# Mutating a minibinder against a HIT domain protein

The surface that the binder covers is mostly loop: a cysteine-bearing stretch near the target's N-terminus, a neighbouring loop with an exposed isoleucine and histidine, and a rim of charged side chains. The target is a HIT domain-containing protein from Bacillota, possibly a single domain of it, and the binder has 73 residues. All structures and binding effects here, however plausible, are computed predictions rather than measurements.

Target sequence: MENLLNCPYCNPQKDSKQRIVFENEYCQYLQHPNHQTILEGSGLIVPKIHRQTVFDLTQEEWNATYELMQQVKSYADENYSPDGYTLGWNVGDASNQSIPHAHFHILPRFADEPYAGKGIRAWFKSEENRRPGK

Starting binder: QDTLTEGEKLYVLEEYLKIMATVREKLKNSPDRPAVELTMLYAFQPALLDPDAKEAVAELRAAADKFIRIYGN

Structure prediction before any mutation:
Amino acid sequence: MENLLNCPYCNPQKDSKQRIVFENEYCQYLQHPNHQTILEGSGLIVPKIHRQTVFDLTQEEWNATYELMQQVKSYADENYSPDGYTLGWNVGDASNQSIPHAHFHILPRFADEPYAGKGIRAWFKSEENRRPGK
Amino acid sequence: QDTLTEGEKLYVLEEYLKIMATVREKLKNSPDRPAVELTMLYAFQPALLDPDAKEAVAELRAAADKFIRIYGN
């Protein structure tokens, strides 16, 4: 198997389209223009070193995530004027973590979205998502 | 021009191995050493595609020095 060892979040500066919008000692806030058409203002906070999941962050990296998240909120409020935020981590295959470098999604939400009012649980709690025998 | 020669790739590899020997020594007691090593491996792969071998090595060395400072004791 010839998988290239590639982690877009260990070296985001190598992707000329990936914006490093903010950073602090341990973390970076990233935005990619390909994701701005439907999810305006969306972005990721990632640790600079390779941690597979949020559960692998050090306390310092978690504190840096928190600090950067506050800066991101101020930036996003100013530039997008969102009506709310959906925030989250996907961990593992069942949650579709496709890149095994921890990344914290920040999704500004707008009242004029057709799906306004649908939070994180909205798509998972439907009857068709019931586990077999549960 | 658009890729390194085999000699240049060997140079980048040899310098990477020297850098990583330093990383392993400086972080030998750090619980974060495995994560730093993996991060450096992910930096090394695109360094082999950099059109300037000396700049590629300089970037790897700068990254290693930063991580030693941040995650070293």

The binder's helix 2 lies across target Cys10, Ile49 and His50, while its helix 3 covers target Glu25, Tyr26, Lys48 and Ile49. Binder Asp32 forms a salt bridge with target Arg51, and binder Asp50 and Glu59 pair with target Lys14. Every mutation is made on the binder, in the running best, which is initially the starting design.

## Step 1: Asp32His+Phe67Leu

Think of Asp32His+Phe67Leu as a large downgrade to predicted binding. In helix 2, Asp32 pairs with target Arg51, and in helix 3, Phe67 rests against target Lys48 and Ile49. Histidine lacks the negative charge and leucine offers less surface than the ring. The variant has no reliable modelled placement, and either mutation could be responsible.

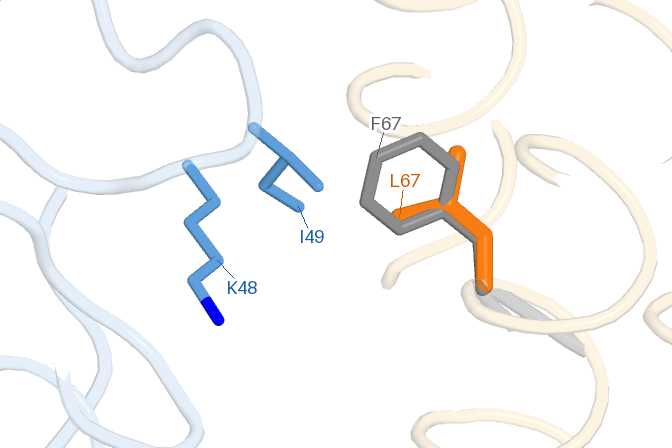
Phe67Leu, laid onto the earlier design's pose beside target Lys48 and Ile49, with the old side chain gray, the new one orange and target residues blue. Only one of the repeated predictions is pictured each time, with dashes for its possible hydrogen bonds; the discussion ignores those that don't recur across predictions.

## Step 2: Tyr42Ser

The Tyr42Ser variant is predicted to underperform the running best. From helix 2, Tyr42 spans target Leu5, Cys7, Cys10 and His50, and its backbone hydrogen-bonds to Asn11. Serine keeps only Cys10 and adds a hydrogen bond to the backbone of target Leu4, while binder Leu38 loses contact with His50. A small polar group seems a poor exchange for the ring's broad coverage.

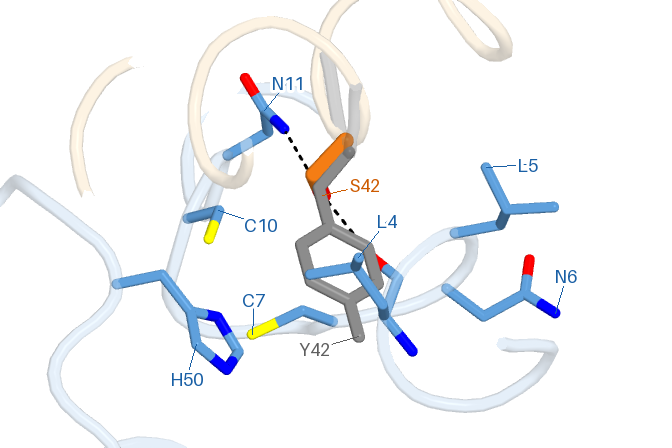
Tyr42Ser among target Leu4, Leu5, Cys7, Cys10 and His50.

## Step 3: Thr39Lys+Glu59Asp

With Thr39Lys+Glu59Asp, the binder is predicted to bind far less tightly, and its position on the target becomes uncertain. Thr39, in helix 2, sits against target Cys10 and Ile49 and hydrogen-bonds to the backbone of His50. A long, charged lysine may not fit there. In helix 3, aspartate keeps the charge of Glu59 but has less reach toward target Lys14. The two effects cannot be separated.

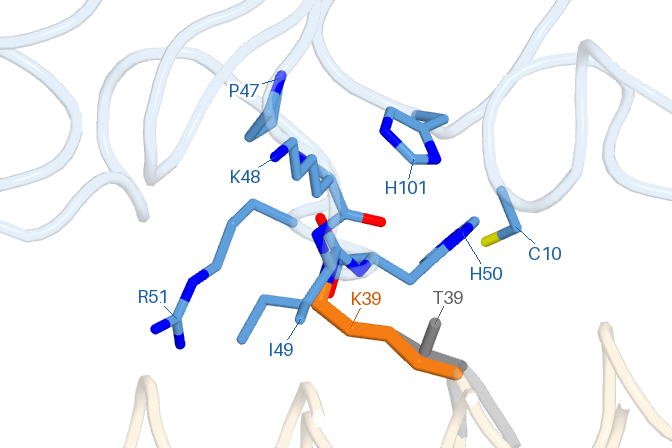
Thr39Lys laid onto the earlier design's pose, near target Cys10, Ile49 and His50.

## Step 4: Thr39Ile

Think of Thr39Ile as a major setback for predicted binding, with no dependable bound arrangement. Isoleucine is branched like threonine, but it is larger and lacks the hydroxyl that bonds to the backbone of target His50. Like lysine, it may crowd the site and leave that backbone without its partner. The position appears to need a compact polar side chain.

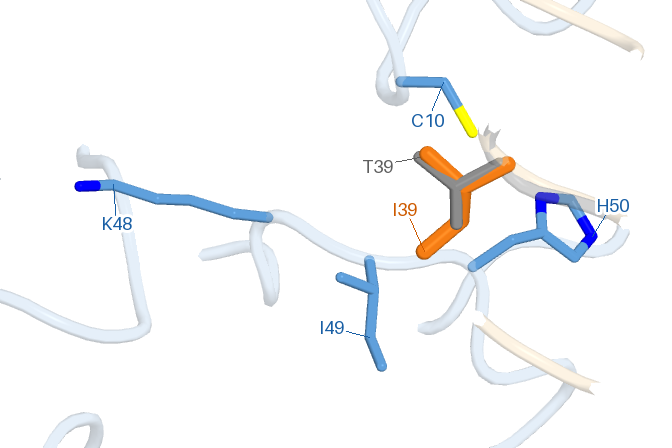
Thr39Ile laid onto the earlier design's pose, beside target Cys10, Ile49 and His50.

## Step 5: Tyr42Glu

The Tyr42Glu variant's computed binding falls far short of the running best, and no trustworthy complex emerges. Glutamate puts a charge where the ring covers target Leu5, Cys7, Cys10 and His50. Stripping water from a carboxylate on this largely nonpolar patch is probably costly, which could explain why it fares worse than serine.

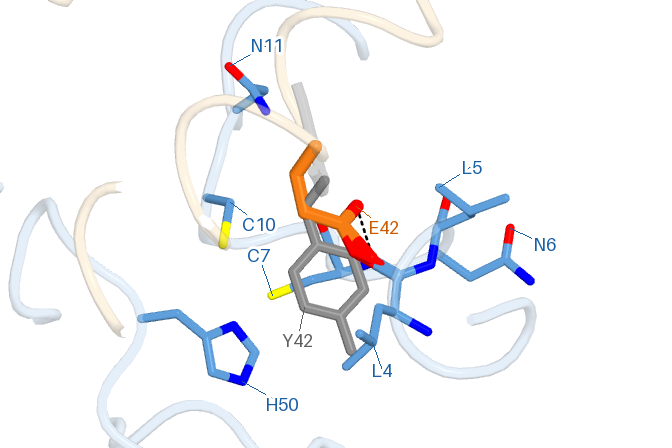
Tyr42Glu with target Leu5, Cys7, Cys10 and His50.

## Step 6: Tyr71Trp

With Tyr71Trp, the binder is expected to bind much less tightly. Tyr71, in helix 3, leans on target Tyr26 and Ile49 and hydrogen-bonds to Glu61. Tryptophan remains aromatic but is bulkier and has no hydroxyl. It may be unable to reproduce that bond, although the variant's placement is too uncertain to tell.

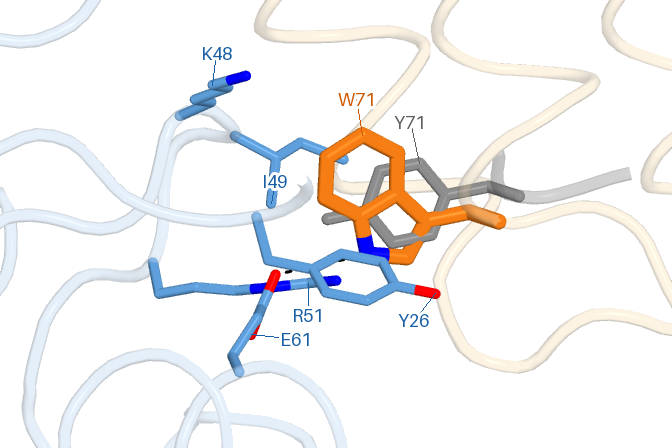
Tyr71Trp near target Tyr26, Ile49 and Glu61.

## Step 7: Tyr42Arg+Phe67Gln

Think of Tyr42Arg+Phe67Gln as a severe downgrade to modelled binding, leaving no credible docked structure. Both interface rings give way to flexible polar chains. Arginine brings charge to the patch around target Cys7 and Cys10, and glutamine replaces the nonpolar cover on target Lys48 and Ile49. Either could be harmful.

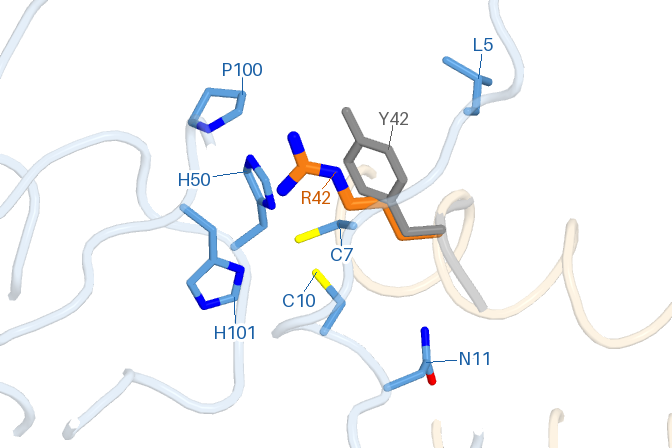
Tyr42Arg laid onto the earlier design's pose, near target Leu5, Cys7, Cys10 and His50.

## Step 8: Tyr71Glu

The Tyr71Glu variant is predicted to trail the running best by a wide margin, and it cannot be placed reliably. Glutamate gives up the ring against target Tyr26 and Ile49 and replaces a hydrogen-bond donor with a negative charge near target Glu61. Taken with tryptophan, this suggests that both tyrosine's shape and its hydroxyl matter.

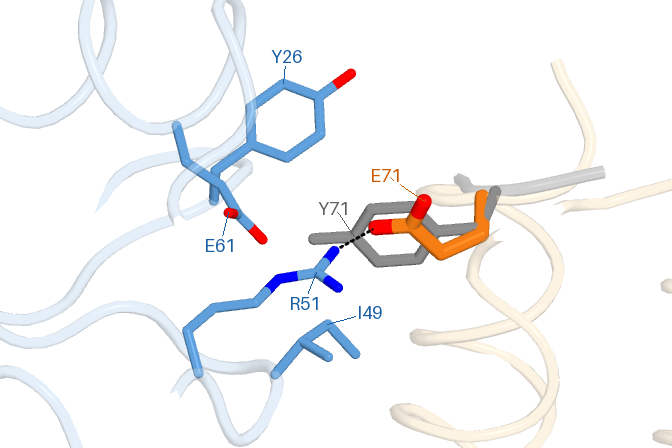
Tyr71Glu beside target Tyr26, Ile49 and Glu61.

## Step 9: Tyr42Leu+Ile70Val

With Tyr42Leu+Ile70Val, the modelled binder holds the target less tightly. Leu42 still touches target Leu5, Cys7, Cys10 and His50, though the backbone hydrogen bond to Asn11 is gone. In helix 3, Val70 keeps the contacts of Ile70 with target Glu25 and Tyr26. Both side chains are smaller and may fill their sites less fully, but neither can be singled out. The starting design remains the running best.

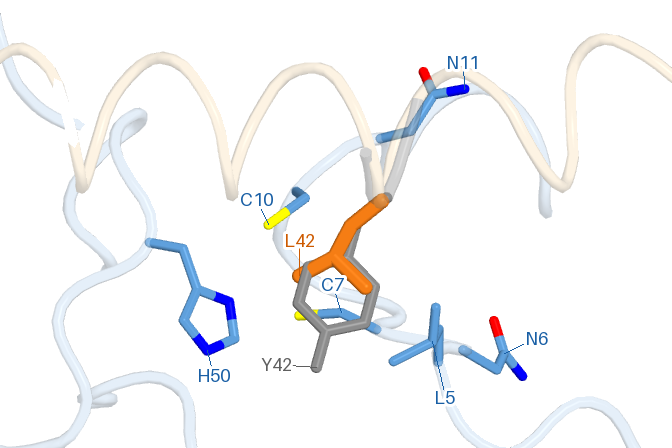
Tyr42Leu among target Leu5, Cys7, Cys10, Asn11 and His50.

## Step 10: Ala43Arg+Lys54Glu

Think of Ala43Arg+Lys54Glu as an upgrade to predicted binding. Ala43, in helix 2, only grazes target Asn11. Arginine lies along Asn11 and hydrogen-bonds to the backbone of target Cys10, although binder Tyr42 loses its own backbone bond to Asn11. Position 54, in helix 3, makes no lasting target contact with either side chain. Arginine's reach is the visible explanation, but the charge reversal at 54 could also contribute. Both mutations are carried forward.

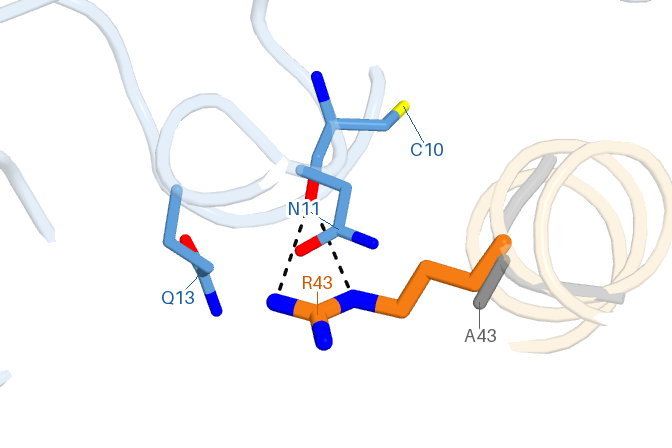
Ala43Arg beside target Cys10, Asn11 and Gln13.

## Step 11: Ala35Glu+Gln45Arg

The Ala35Glu+Gln45Arg variant's predicted binding parallels the running best. In helix 2, Glu35 keeps alanine's contact with target Ile49, extends to His50 and forms a salt bridge with Arg51. Gln45 has no steady partner in the running best, whereas Arg45 touches target Leu5 and hydrogen-bonds to its backbone. The cost of desolvating and ordering these flexible side chains may cancel the added contacts. Neither mutation is kept.

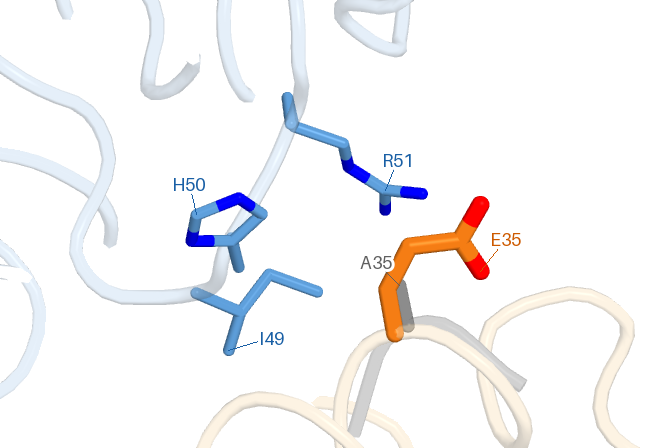
Ala35Glu with target Ile49, His50 and Arg51.

## Step 12: Leu49Val

With Leu49Val, the binder is predicted to bind about as tightly as before. Binder position 49, in helix 2, makes no persistent target contact as leucine or valine, so trimming it probably leaves the interface undisturbed. Leucine stays.

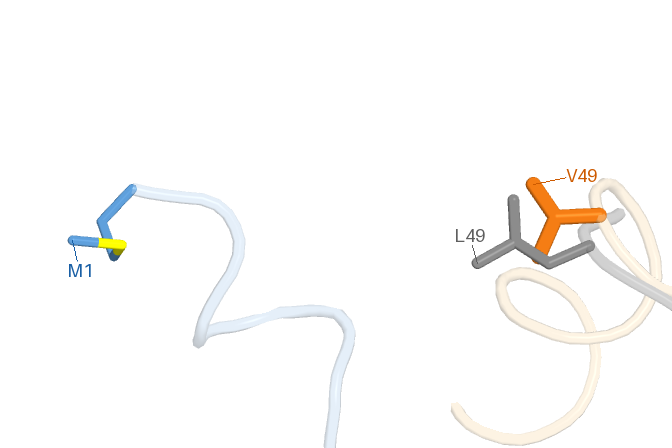
Leu49Val shown with target Met1.

## Step 13: Lys66His

Think of Lys66His as a gain in predicted binding. Lys66, in helix 3, holds a positive charge close to target Lys48. Histidine, mostly neutral, instead settles against target Glu25 and hydrogen-bonds to its backbone. Binder Phe67 also regains a contact with Lys48 that had lapsed since the start. Relieved repulsion and the new bond plausibly both help, and His66 joins Arg43 and Glu54 in the running best.

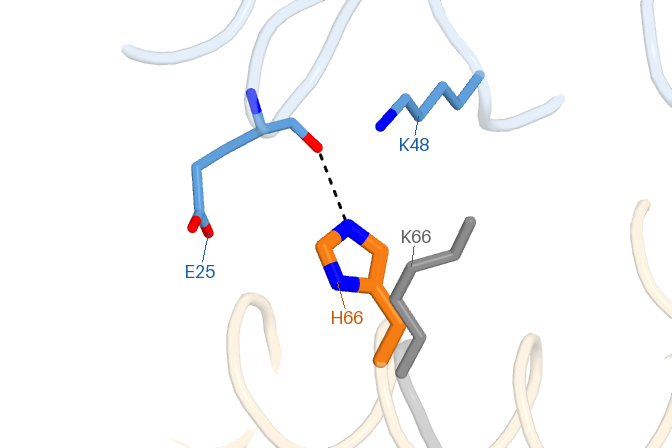
Lys66His near target Glu25 and Lys48.

## Step 14: Asp32Leu+Ile70Leu

The Asp32Leu+Ile70Leu variant greatly underperforms the running best in predicted binding, with no convincing placement. Leu32 cannot form the salt bridge with target Arg51, and Leu70 shifts the branching of the side chain against target Glu25 and Tyr26. The lost charge is a reasonable suspect, as in step 1, but it is not isolated.

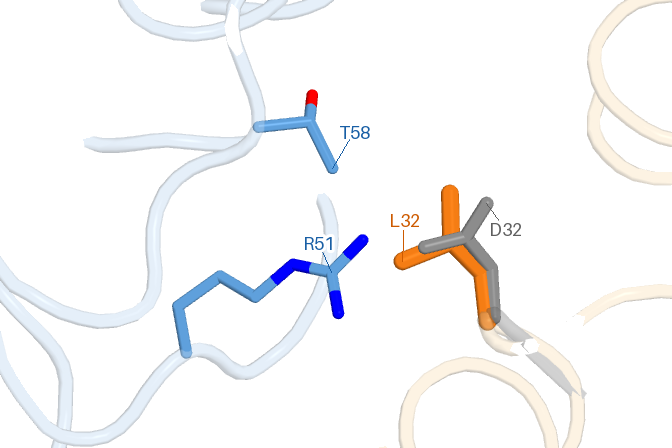
Asp32Leu laid onto the earlier design's pose, near target Arg51 and Thr58.

## Step 15: Tyr71Trp

With Tyr71Trp, now on a design carrying Arg43, Glu54 and His66, the binder is predicted to bind less tightly. This time the contacts can be read. Tryptophan keeps target Tyr26 and Ile49 and reaches Thr58, but it touches Glu61 without hydrogen-bonding to it. Binder Phe67 also loses target Lys48. Extra surface apparently fails to repay those losses, and Tyr71 stays.

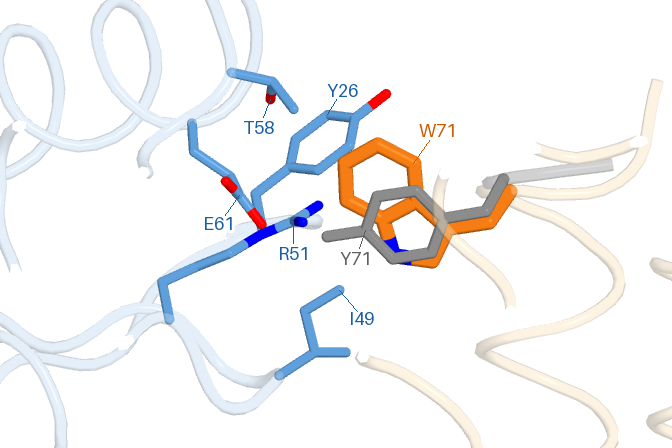
Tyr71Trp among target Tyr26, Ile49, Thr58 and Glu61.

## Step 16: Val36Ile

Think of Val36Ile as neutral for predicted binding. Both side chains reach from helix 2 to target Ile49, and the extra carbon finds no new partner. The site seems to accept either branched hydrophobic residue, and valine is retained.

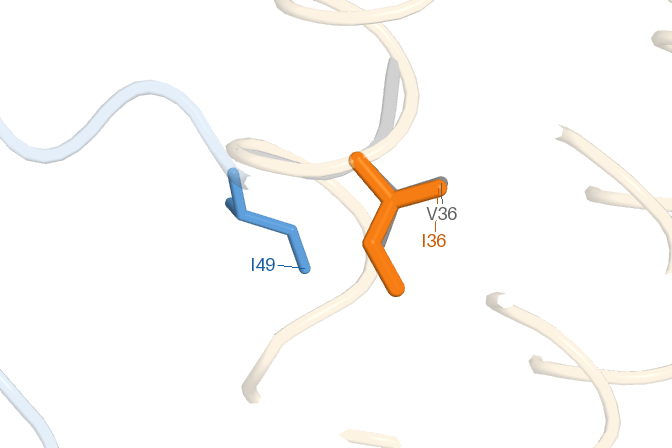
Val36Ile beside target Ile49.

## Step 17: Asp32Thr+Tyr42Glu

The Asp32Thr+Tyr42Glu variant's computed binding lags far behind the running best, and its placement is unreliable. Threonine removes the charge facing target Arg51, while glutamate replaces the ring now covering target Asn6, Cys7, Cys10 and His50. Tyr42Glu alone causes a similar predicted loss in step 5, so this result says little about position 32.

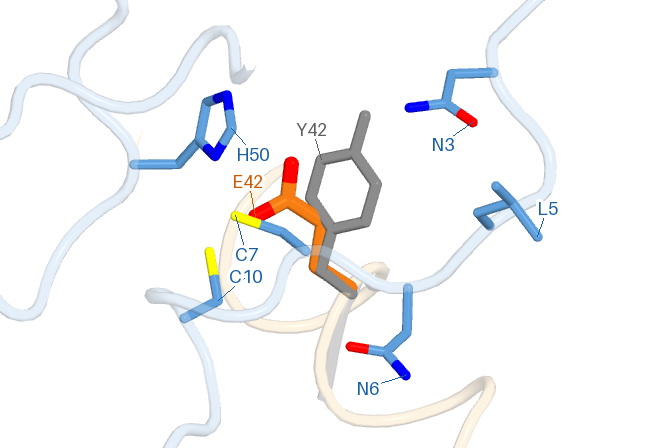
Tyr42Glu laid onto the earlier design's pose, near target Asn6, Cys7, Cys10 and His50.

## The final design

The best design overall carries Ala43Arg+Lys54Glu+Lys66His. It is predicted to bind far better than the starting design, with a confidently modelled interface.

Final binder: QDTLTEGEKLYVLEEYLKIMATVREKLKNSPDRPAVELTMLYRFQPALLDPDAEEAVAELRAAADHFIRIYGN

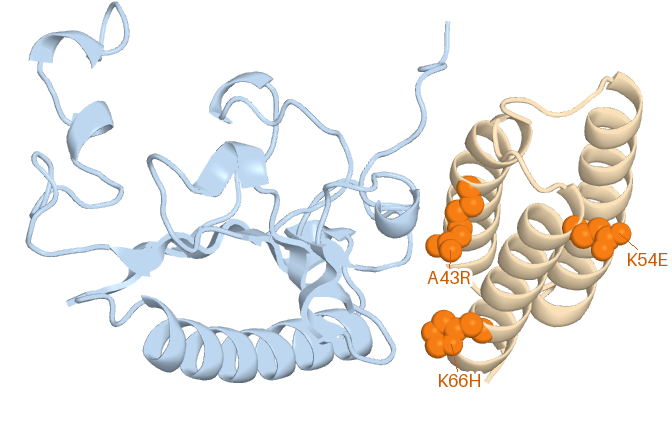
The whole final complex, with the target pale blue, the binder pale orange and side chains that differ from the start as orange spheres.

## What this target wants from a binder

The predictions favor keeping Thr39, Tyr42 and Tyr71, the binder positions where single mutations show the clearest losses. Position 39 suits a small hydroxyl-bearing side chain facing the backbone of target His50. Position 42 suits a broad, uncharged ring over target Cys7, Cys10 and His50. Position 71 suits tyrosine, which covers target Tyr26 and Ile49 while bonding to Glu61.

Around these, the models favor side chains that reach exposed target backbone: His66 at Glu25, and Arg43 at Cys10, the latter tested only together with Glu54. Added contacts do not guarantee a predicted gain, as Glu35 with Arg45 shows. Valine and isoleucine serve about equally at position 36.

Asp32 opposite target Arg51, and Phe67 and Ile70 along helix 3, look worth keeping, although they are only ever mutated in pairs. The final model also retains Leu38 against target His50, and Asp50 and Glu59 against target Lys14, none of them tested alone.

The predictions argue against bulk or a missing hydroxyl at 39, a small or charged side chain at 42, tryptophan or glutamate at 71, and a positive charge at 66 beside target Lys48.